# Side-chain replacements in a minibinder against a plant cytidylyltransferase

The starting design is a 69-residue minibinder modelled against the mitochondrial 3-deoxy-manno-octulosonate cytidylyltransferase of Arabidopsis thaliana.

Target sequence: ARYASSRFEGKPLVQILGKPMIQRTWERSKLATTLDHIVVATDDERIAECCRGFGADVIMTSESCRNGTERCNEALEKLEKKYDVVVNIQGDEPLIEPEIIDGVVKALQVTPDAVFSTAVTSLKPEDGLDPNRVKCVVDNRGYAIYFSRGLIPYNKSGKVNPDFPYMLHLGIQSFDSKFLKVYSELQPTPLQQEEDLEQLKVLENGYKMKVIKVDHEAHGVDTPDDVEKIESLMRERNMS

Starting design: SIEFVFAKDYDEAERVIRRRGEEGRPRVLIMVEDPLTPREFRRLLELAREVRREQGWRKRDLRVYYLRR

A model of the two together, with the target as the first chain:
């Protein structure tokens, strides 16, 4: 059994072609075939009210949750049913592909020594220095070695290498549900704090995270210009 | 629902992509297990796109992801 949740601050209520961004993320997430239940987990009553208004199940979580992973744990604890796998879907992914959700769930299920799974896609060289685009490097067995807001690997020339297949981390992660409590009880770790990347606490404590590579055109929303770009793309594809 | 197919390598993935198209059986996510070069991954994605176009399928009907096992 699986469920998905997301945490948003501020921007999830931005309108995209007349619908809140979080509603679009929720609607697309419902198309995933591996999820048994979907909830919106938030500490913000404005987001909660909006989501209840379009029919989502909402779980209010405490402001003390330090990241989306801790928020997923609190939401899971507040649910009466038990689930084996939890998926965290960031609410700023209005064009999230449901197959990616299904892929990360399956990847975790077939990798018994991993406690997390996530997805990466190809990173355009021109985007390599943007700290809002998280980079990932993996080992020969597909386990994550590191994530960074800096460009990794570093090229000794000091330049982005256009021939290197840099990987962009997508904002979706699946977890072994039993690991979420362990995660919440672990102390914050230096790399987690320095990079402001919640998944680094997992790696810093020696746990394994499995990574799949997907063909996805990333369209995260950080600025008003990003909204307009997404609206234009949706019109091109006749999406509503 | 979607069917998961674990293809061992490039050659098996290519065969699965073509066979699903020939059989008219959409809604498959192919996960390739052995190492793929970036060029090989792009070739598989291009093949999947060609099959989808020939069959009138949407992107969701045939997907190829890369998973090391």

The binder's third strand pairs with a target strand through a backbone hydrogen bond between binder Y66 and target K213. Its first two strands rest on the target helix bearing E99, D102, K106 and V110, while its basic side chains meet the target's acidic E97, E99 and D215.

All structures and outcomes here are computed predictions, and real binding may differ. Each step alters the best design so far, called the reference, and is compared with it.

## Step 1: I2->Y

Q: Binder I2, in a loop, only grazes target T33, E99 and D102. What does tyrosine do here?

A: Predicted affinity falls. Y2 packs against those residues and hydrogen-bonds to target D102, but binder F6, L29 and M31 lose contacts. Although M31 also gains some, the rearrangement may cost more than it returns.

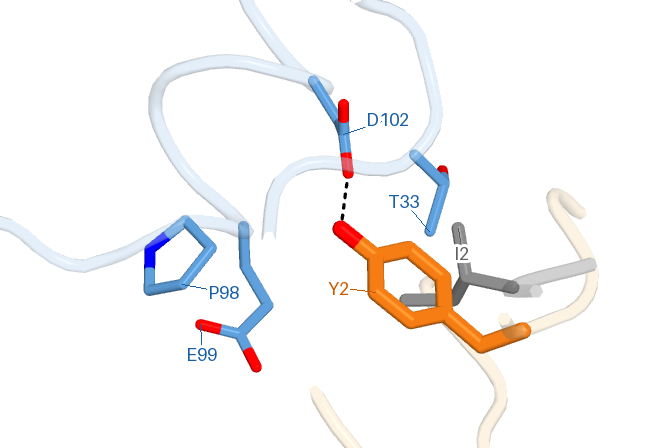
I2->Y beside target T33, E99 and D102, with the old side chain gray, the new one orange and target residues blue. The close-ups each come from a single predicted structure, whose polar contacts are dashed; the text goes by what most predictions agree on, which may be fewer bonds.

## Step 2: S1->R

Q: The binder's first residue, S1, lightly brushes target T33. How does arginine fare?

A: It ranks far lower, and the binder cannot be placed reliably. Serine's faint contact does not explain this.

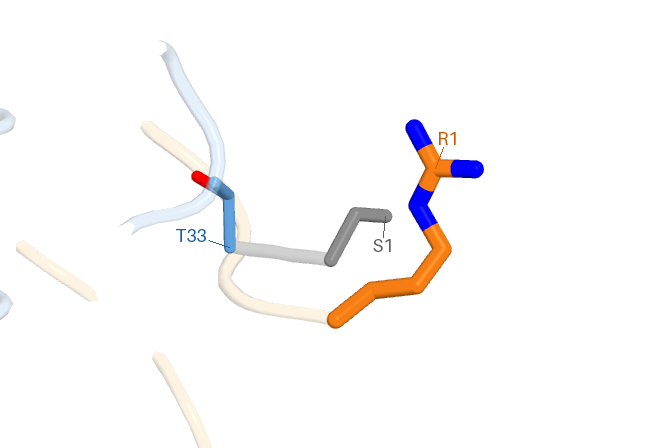
S1->R near target T33.

## Step 3: F41->I

Q: F41, on the binder's second helix, leans on target K213. What happens with isoleucine?

A: The calculation strongly disfavors it and yields no dependable pose. A flat ring may cover the lysine's hydrocarbon stem better than a shorter, branched side chain.

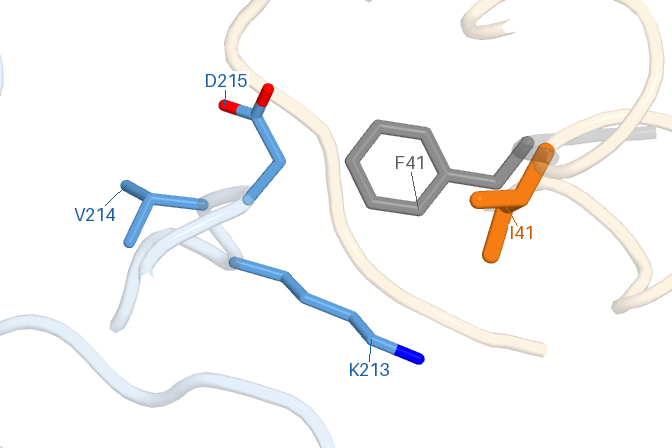
F41->I laid onto the earlier design's pose, with target K213, V214 and D215.

## Step 4: L29->N

Q: L29, on the binder's second strand, lies against target E99. What follows from asparagine?

A: Predicted affinity falls sharply, and the binding position becomes uncertain. A polar amide probably substitutes poorly for leucine's packing, and may also unsettle the strand.

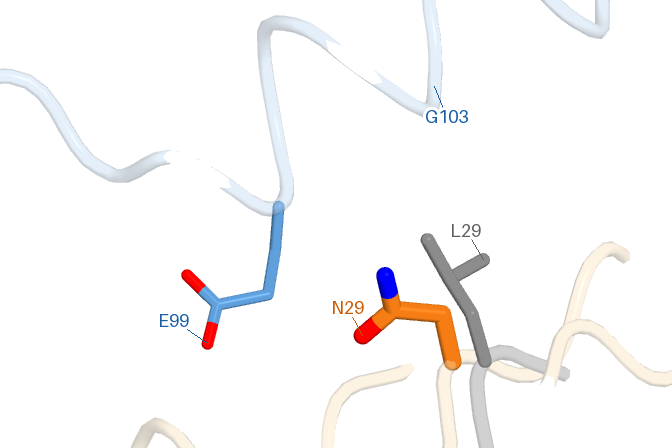
L29->N with target E99 and G103.

## Step 5: F4->A and R60->K

Q: Binder F4, on the first strand, touches target T34, D102 and K106, and binder loop residue R60 forms a salt bridge with target E99. How do alanine and lysine compare?

A: The pair ranks far lower, with no trustworthy placement. Lysine keeps the charge while alanine removes a whole ring, so F4->A is the likelier cause, though it is not tested alone.

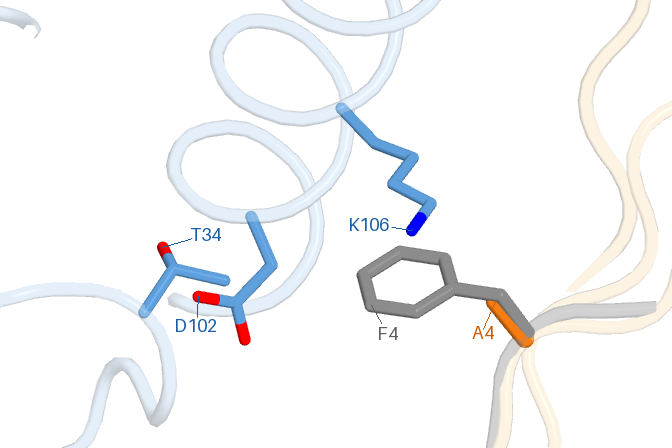
F4->A laid onto the earlier design's pose, with target T34, D102 and K106.

## Step 6: R68->W

Q: R68, in the binder's tail, contacts target N140, R141 and G142, and its backbone hydrogen-bonds to target K210. What does tryptophan change?

A: It is predicted to boost binding, and this variant replaces the start as the reference. W68 keeps the backbone bond and reaches target V138, M167, V211, I212 and K213. The broad indole ring likely suits this largely nonpolar patch.

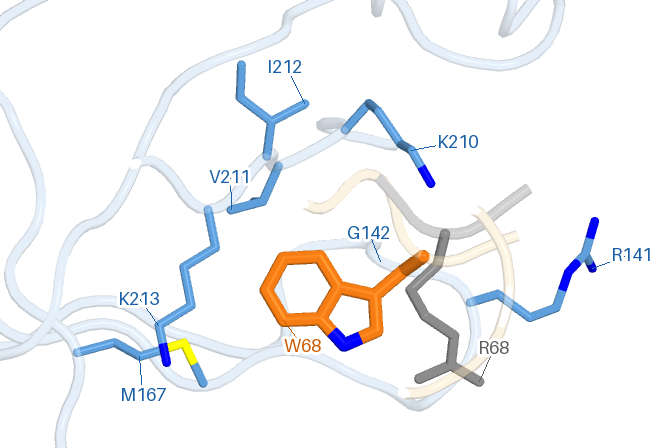
R68->W among target R141, G142, M167 and K210 to K213.

## Step 7: P38->E and Y65->F

Q: Binder P38, on the second helix, touches target P165. Binder Y65, on the third strand, sits against target E99, I100, G103 and V214 and hydrogen-bonds to the I100 backbone. What do glutamate and phenylalanine do together?

A: Predicted affinity rises, and both replacements carry forward. E38 adds a hydrogen bond to target S122 and a salt bridge with target K213. F65 keeps its packing without the hydrogen bond, perhaps avoiding the cost of burying a hydroxyl. This step cannot separate their effects.

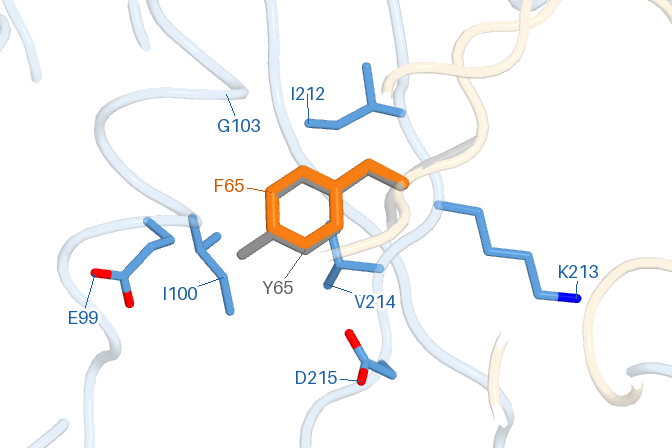
Y65->F with target E99, I100, G103 and V214.

## Step 8: F6->Y

Q: F6, on the binder's first strand, rests on target K106 and V110. Does adding a hydroxyl matter?

A: The ranking is about the same, so the reference keeps F6. Y6 holds on to V110 but loses K106, a contact that appears dispensable for this ring.

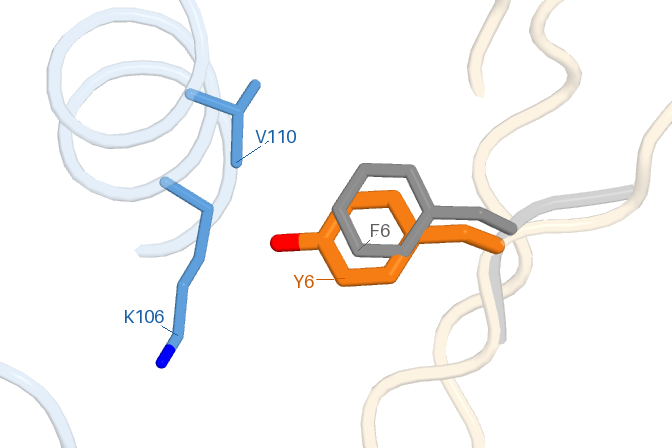
F6->Y beside target K106 and V110.

## Step 9: R27->A and R60->H

Q: Binder loop residues R27 and R60 both form salt bridges with target E99, and R60 also touches target L31. What comes of alanine and histidine?

A: They are expected to reduce affinity. A27 makes no lasting contact, and H60 meets E99 without a salt bridge. Weaker charge pairing is a plausible cause, though neither replacement is isolated.

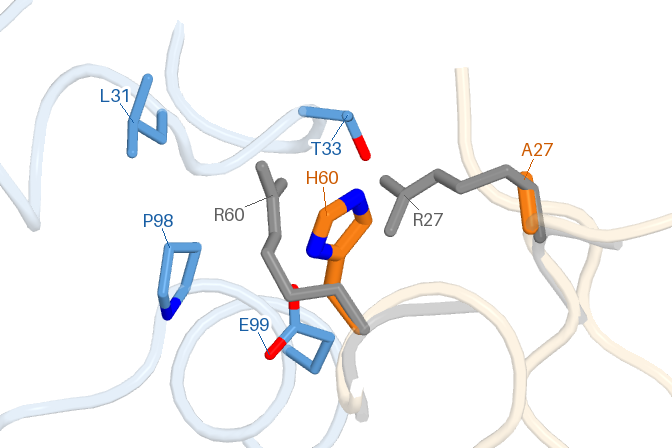
R27->A and R60->H with target L31, T33, P98 and E99.

## Step 10: Y66->F

Q: Binder Y66, on the third strand, lies against target K213 and pairs with its backbone. What if the hydroxyl goes?

A: Predicted affinity hardly moves, and the reference stands. F66 makes the same contacts, suggesting that the hydroxyl contributes little.

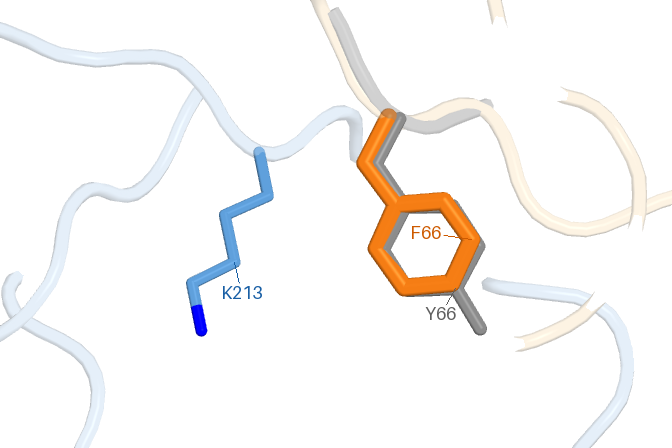
Y66->F next to target K213.

## Step 11: L45->E

Q: L45, on the binder's second helix, packs against target D215. How is glutamate received?

A: The calculation disfavors it. E45 still touches D215, but this brings negative charges together, and they probably repel.

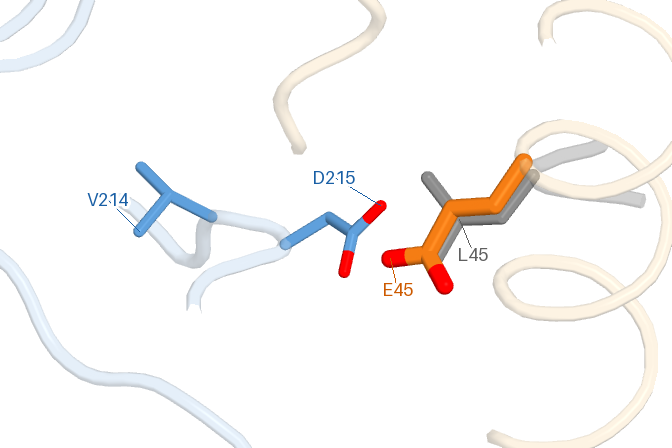
L45->E with target V214 and D215.

## Step 12: M31->H

Q: M31, on the binder's second strand, fits against target G103, K106 and I212. What is the effect of histidine?

A: It is predicted to diminish binding greatly. H31 hydrogen-bonds to the G103 backbone but loses methionine's packing. The site seems to prefer a flexible, nonpolar chain to a rigid, polar ring.

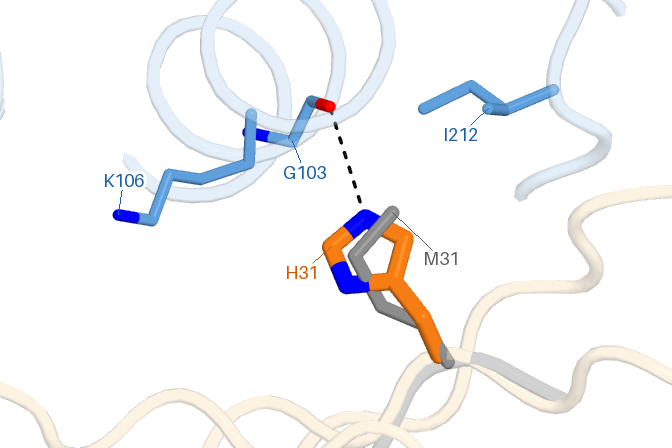
M31->H among target G103, K106 and I212.

## Step 13: L29->M and R63->F

Q: Binder L29 touches target E99, while binder R63, on the third strand, forms salt bridges with target E97, E99 and D215. Where do methionine and phenylalanine leave the design?

A: It ranks far lower. M29 still meets E99, and F63 lies against target E99 and V214, but R63's salt bridges vanish, as does that of binder R60. Leaving this acidic cluster less well paired is the likely problem, although L29->M may contribute.

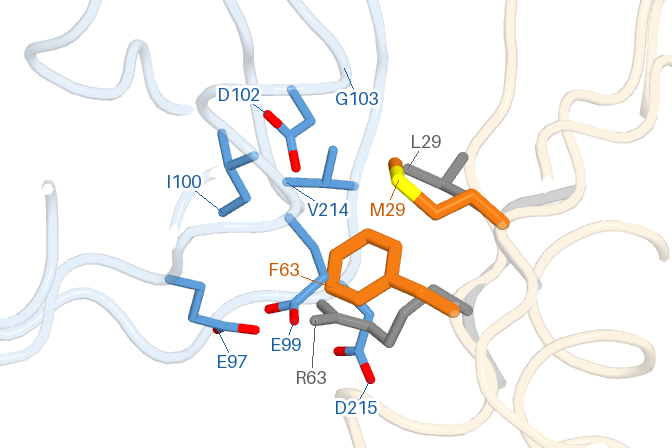
L29->M and R63->F with target E97, E99, V214 and D215.

## Step 14: V64->W

Q: V64, on the binder's third strand, scarcely reaches target D215. What does a much larger side chain do?

A: Predicted affinity falls steeply. W64 gains no real contact, while binder L29 and M31 lose some of theirs. Side chains alternate faces along a strand, so the ring may crowd the binder's own structure.

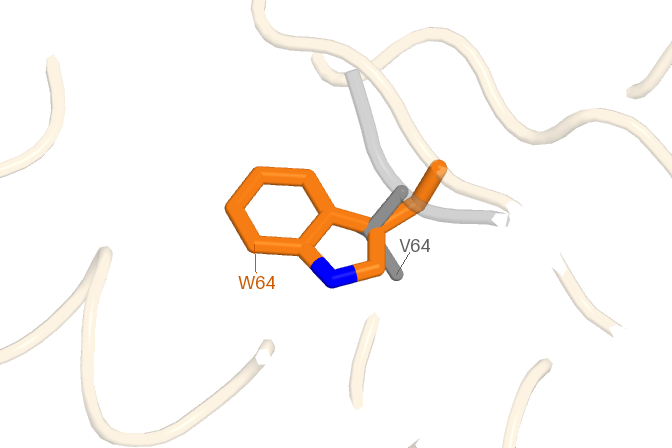
V64->W, with no target residue near enough to be drawn.

## Step 15: L67->E and W68->L

Q: In the binder's tail, L67 touches target A107 and K210, and W68 covers the patch around target V138. How do glutamate and leucine perform?

A: The pair is strongly disfavored by the calculation. E67 loses A107 and a backbone bond to K210. L68 covers less of the patch and also loses its bond to K210. Either replacement could be loosening the tail.

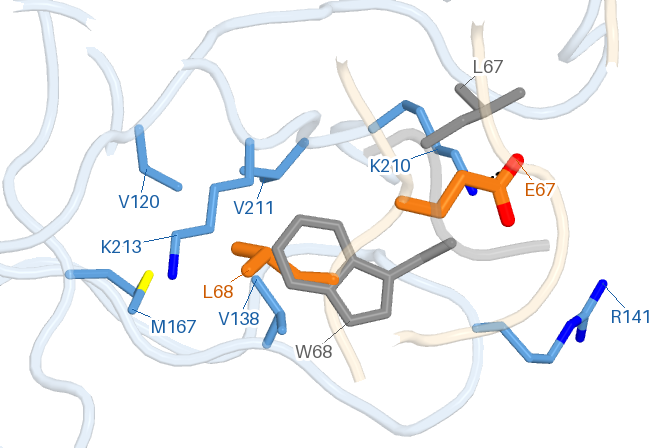
L67->E and W68->L, with the old binder laid onto the new pose, near target V138, M167, K210 and V211.

## Step 16: Y66->Q

Q: Binder Y66 meets target K213 through packing and a backbone bond. What happens when glutamine takes its place?

A: The variant ranks higher and becomes the reference. Q66 keeps both interactions, and binder W68 loses touch with target M167, so the contacts do not explain the gain. An aromatic ring is evidently unnecessary here.

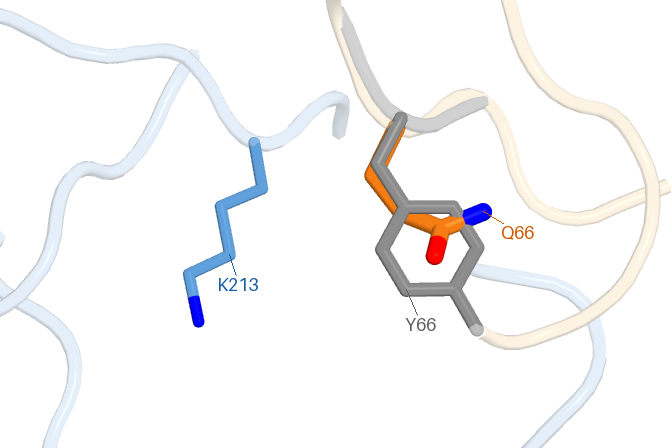
Y66->Q beside target K213.

## Step 17: E38->P

Q: Binder E38 touches target P165 and makes polar links to target S122 and K213. What does restoring proline do?

A: Predicted affinity stays about level, and E38 remains in the reference. P38 touches only P165, so the polar links seem to add little. This points to Y65->F as the likelier source of the gain in step 7.

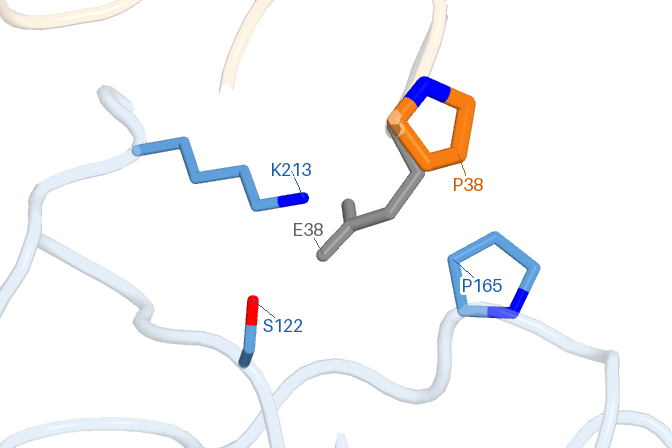
E38->P with target S122, P165 and K213.

## Step 18: R60->S

Q: Binder R60 now hydrogen-bonds to the backbone of target L31 and forms a salt bridge with target E99. How does serine compare?

A: It ranks about equally, leaving the reference unchanged. S60 keeps only packing against E99. The charge here appears optional, so the fall in step 9 may reflect losing binder R27, introducing histidine, or removing both charges at once.

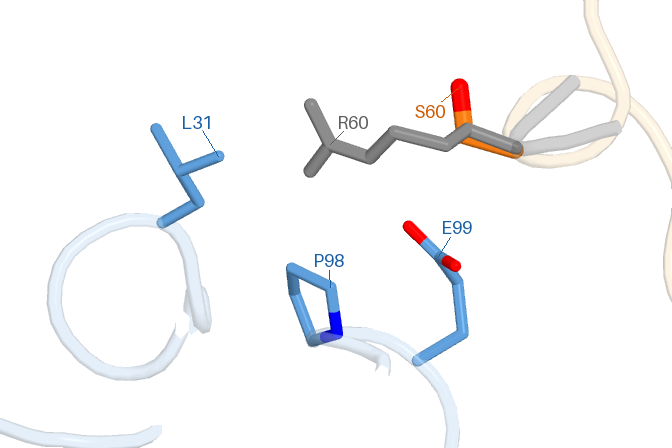
R60->S near target L31, P98 and E99.

## The resulting design and what the target wants

The best design comes from step 16. It carries P38->E, Y65->F, Y66->Q and R68->W, ranks far higher than the start, and has a confidently predicted interface.

Final design: SIEFVFAKDYDEAERVIRRRGEEGRPRVLIMVEDPLTEREFRRLLELAREVRREQGWRKRDLRVFQLWR

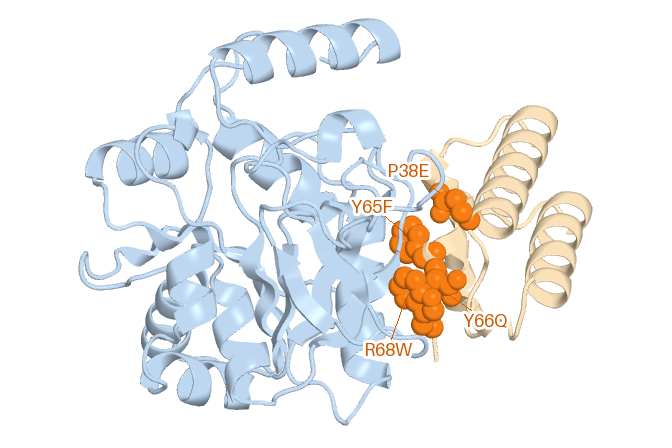
The whole final complex, with the target pale blue, the binder pale orange and side chains that differ from the start as orange spheres.

The predictions favor a binder that hydrogen-bonds through its backbone to target K210 and K213 and surrounds that pairing with nonpolar packing. On the binder, they favor tryptophan at 68, phenylalanine at 41, leucine at 29 and methionine at 31. Paired replacements also suggest keeping F4, F65 and L67, with R63 and probably R27 facing the target's acidic cluster. Glutamine is preferred to the rings tried at 66, while positions 6, 38 and 60 tolerate some change.

The predictions disfavor a negative charge at binder position 45, polar replacements at 29 and 31, and the bulkier residues tried at 1, 2 and 64. An added hydrogen bond is not expected to enhance affinity here when it comes at the expense of existing packing.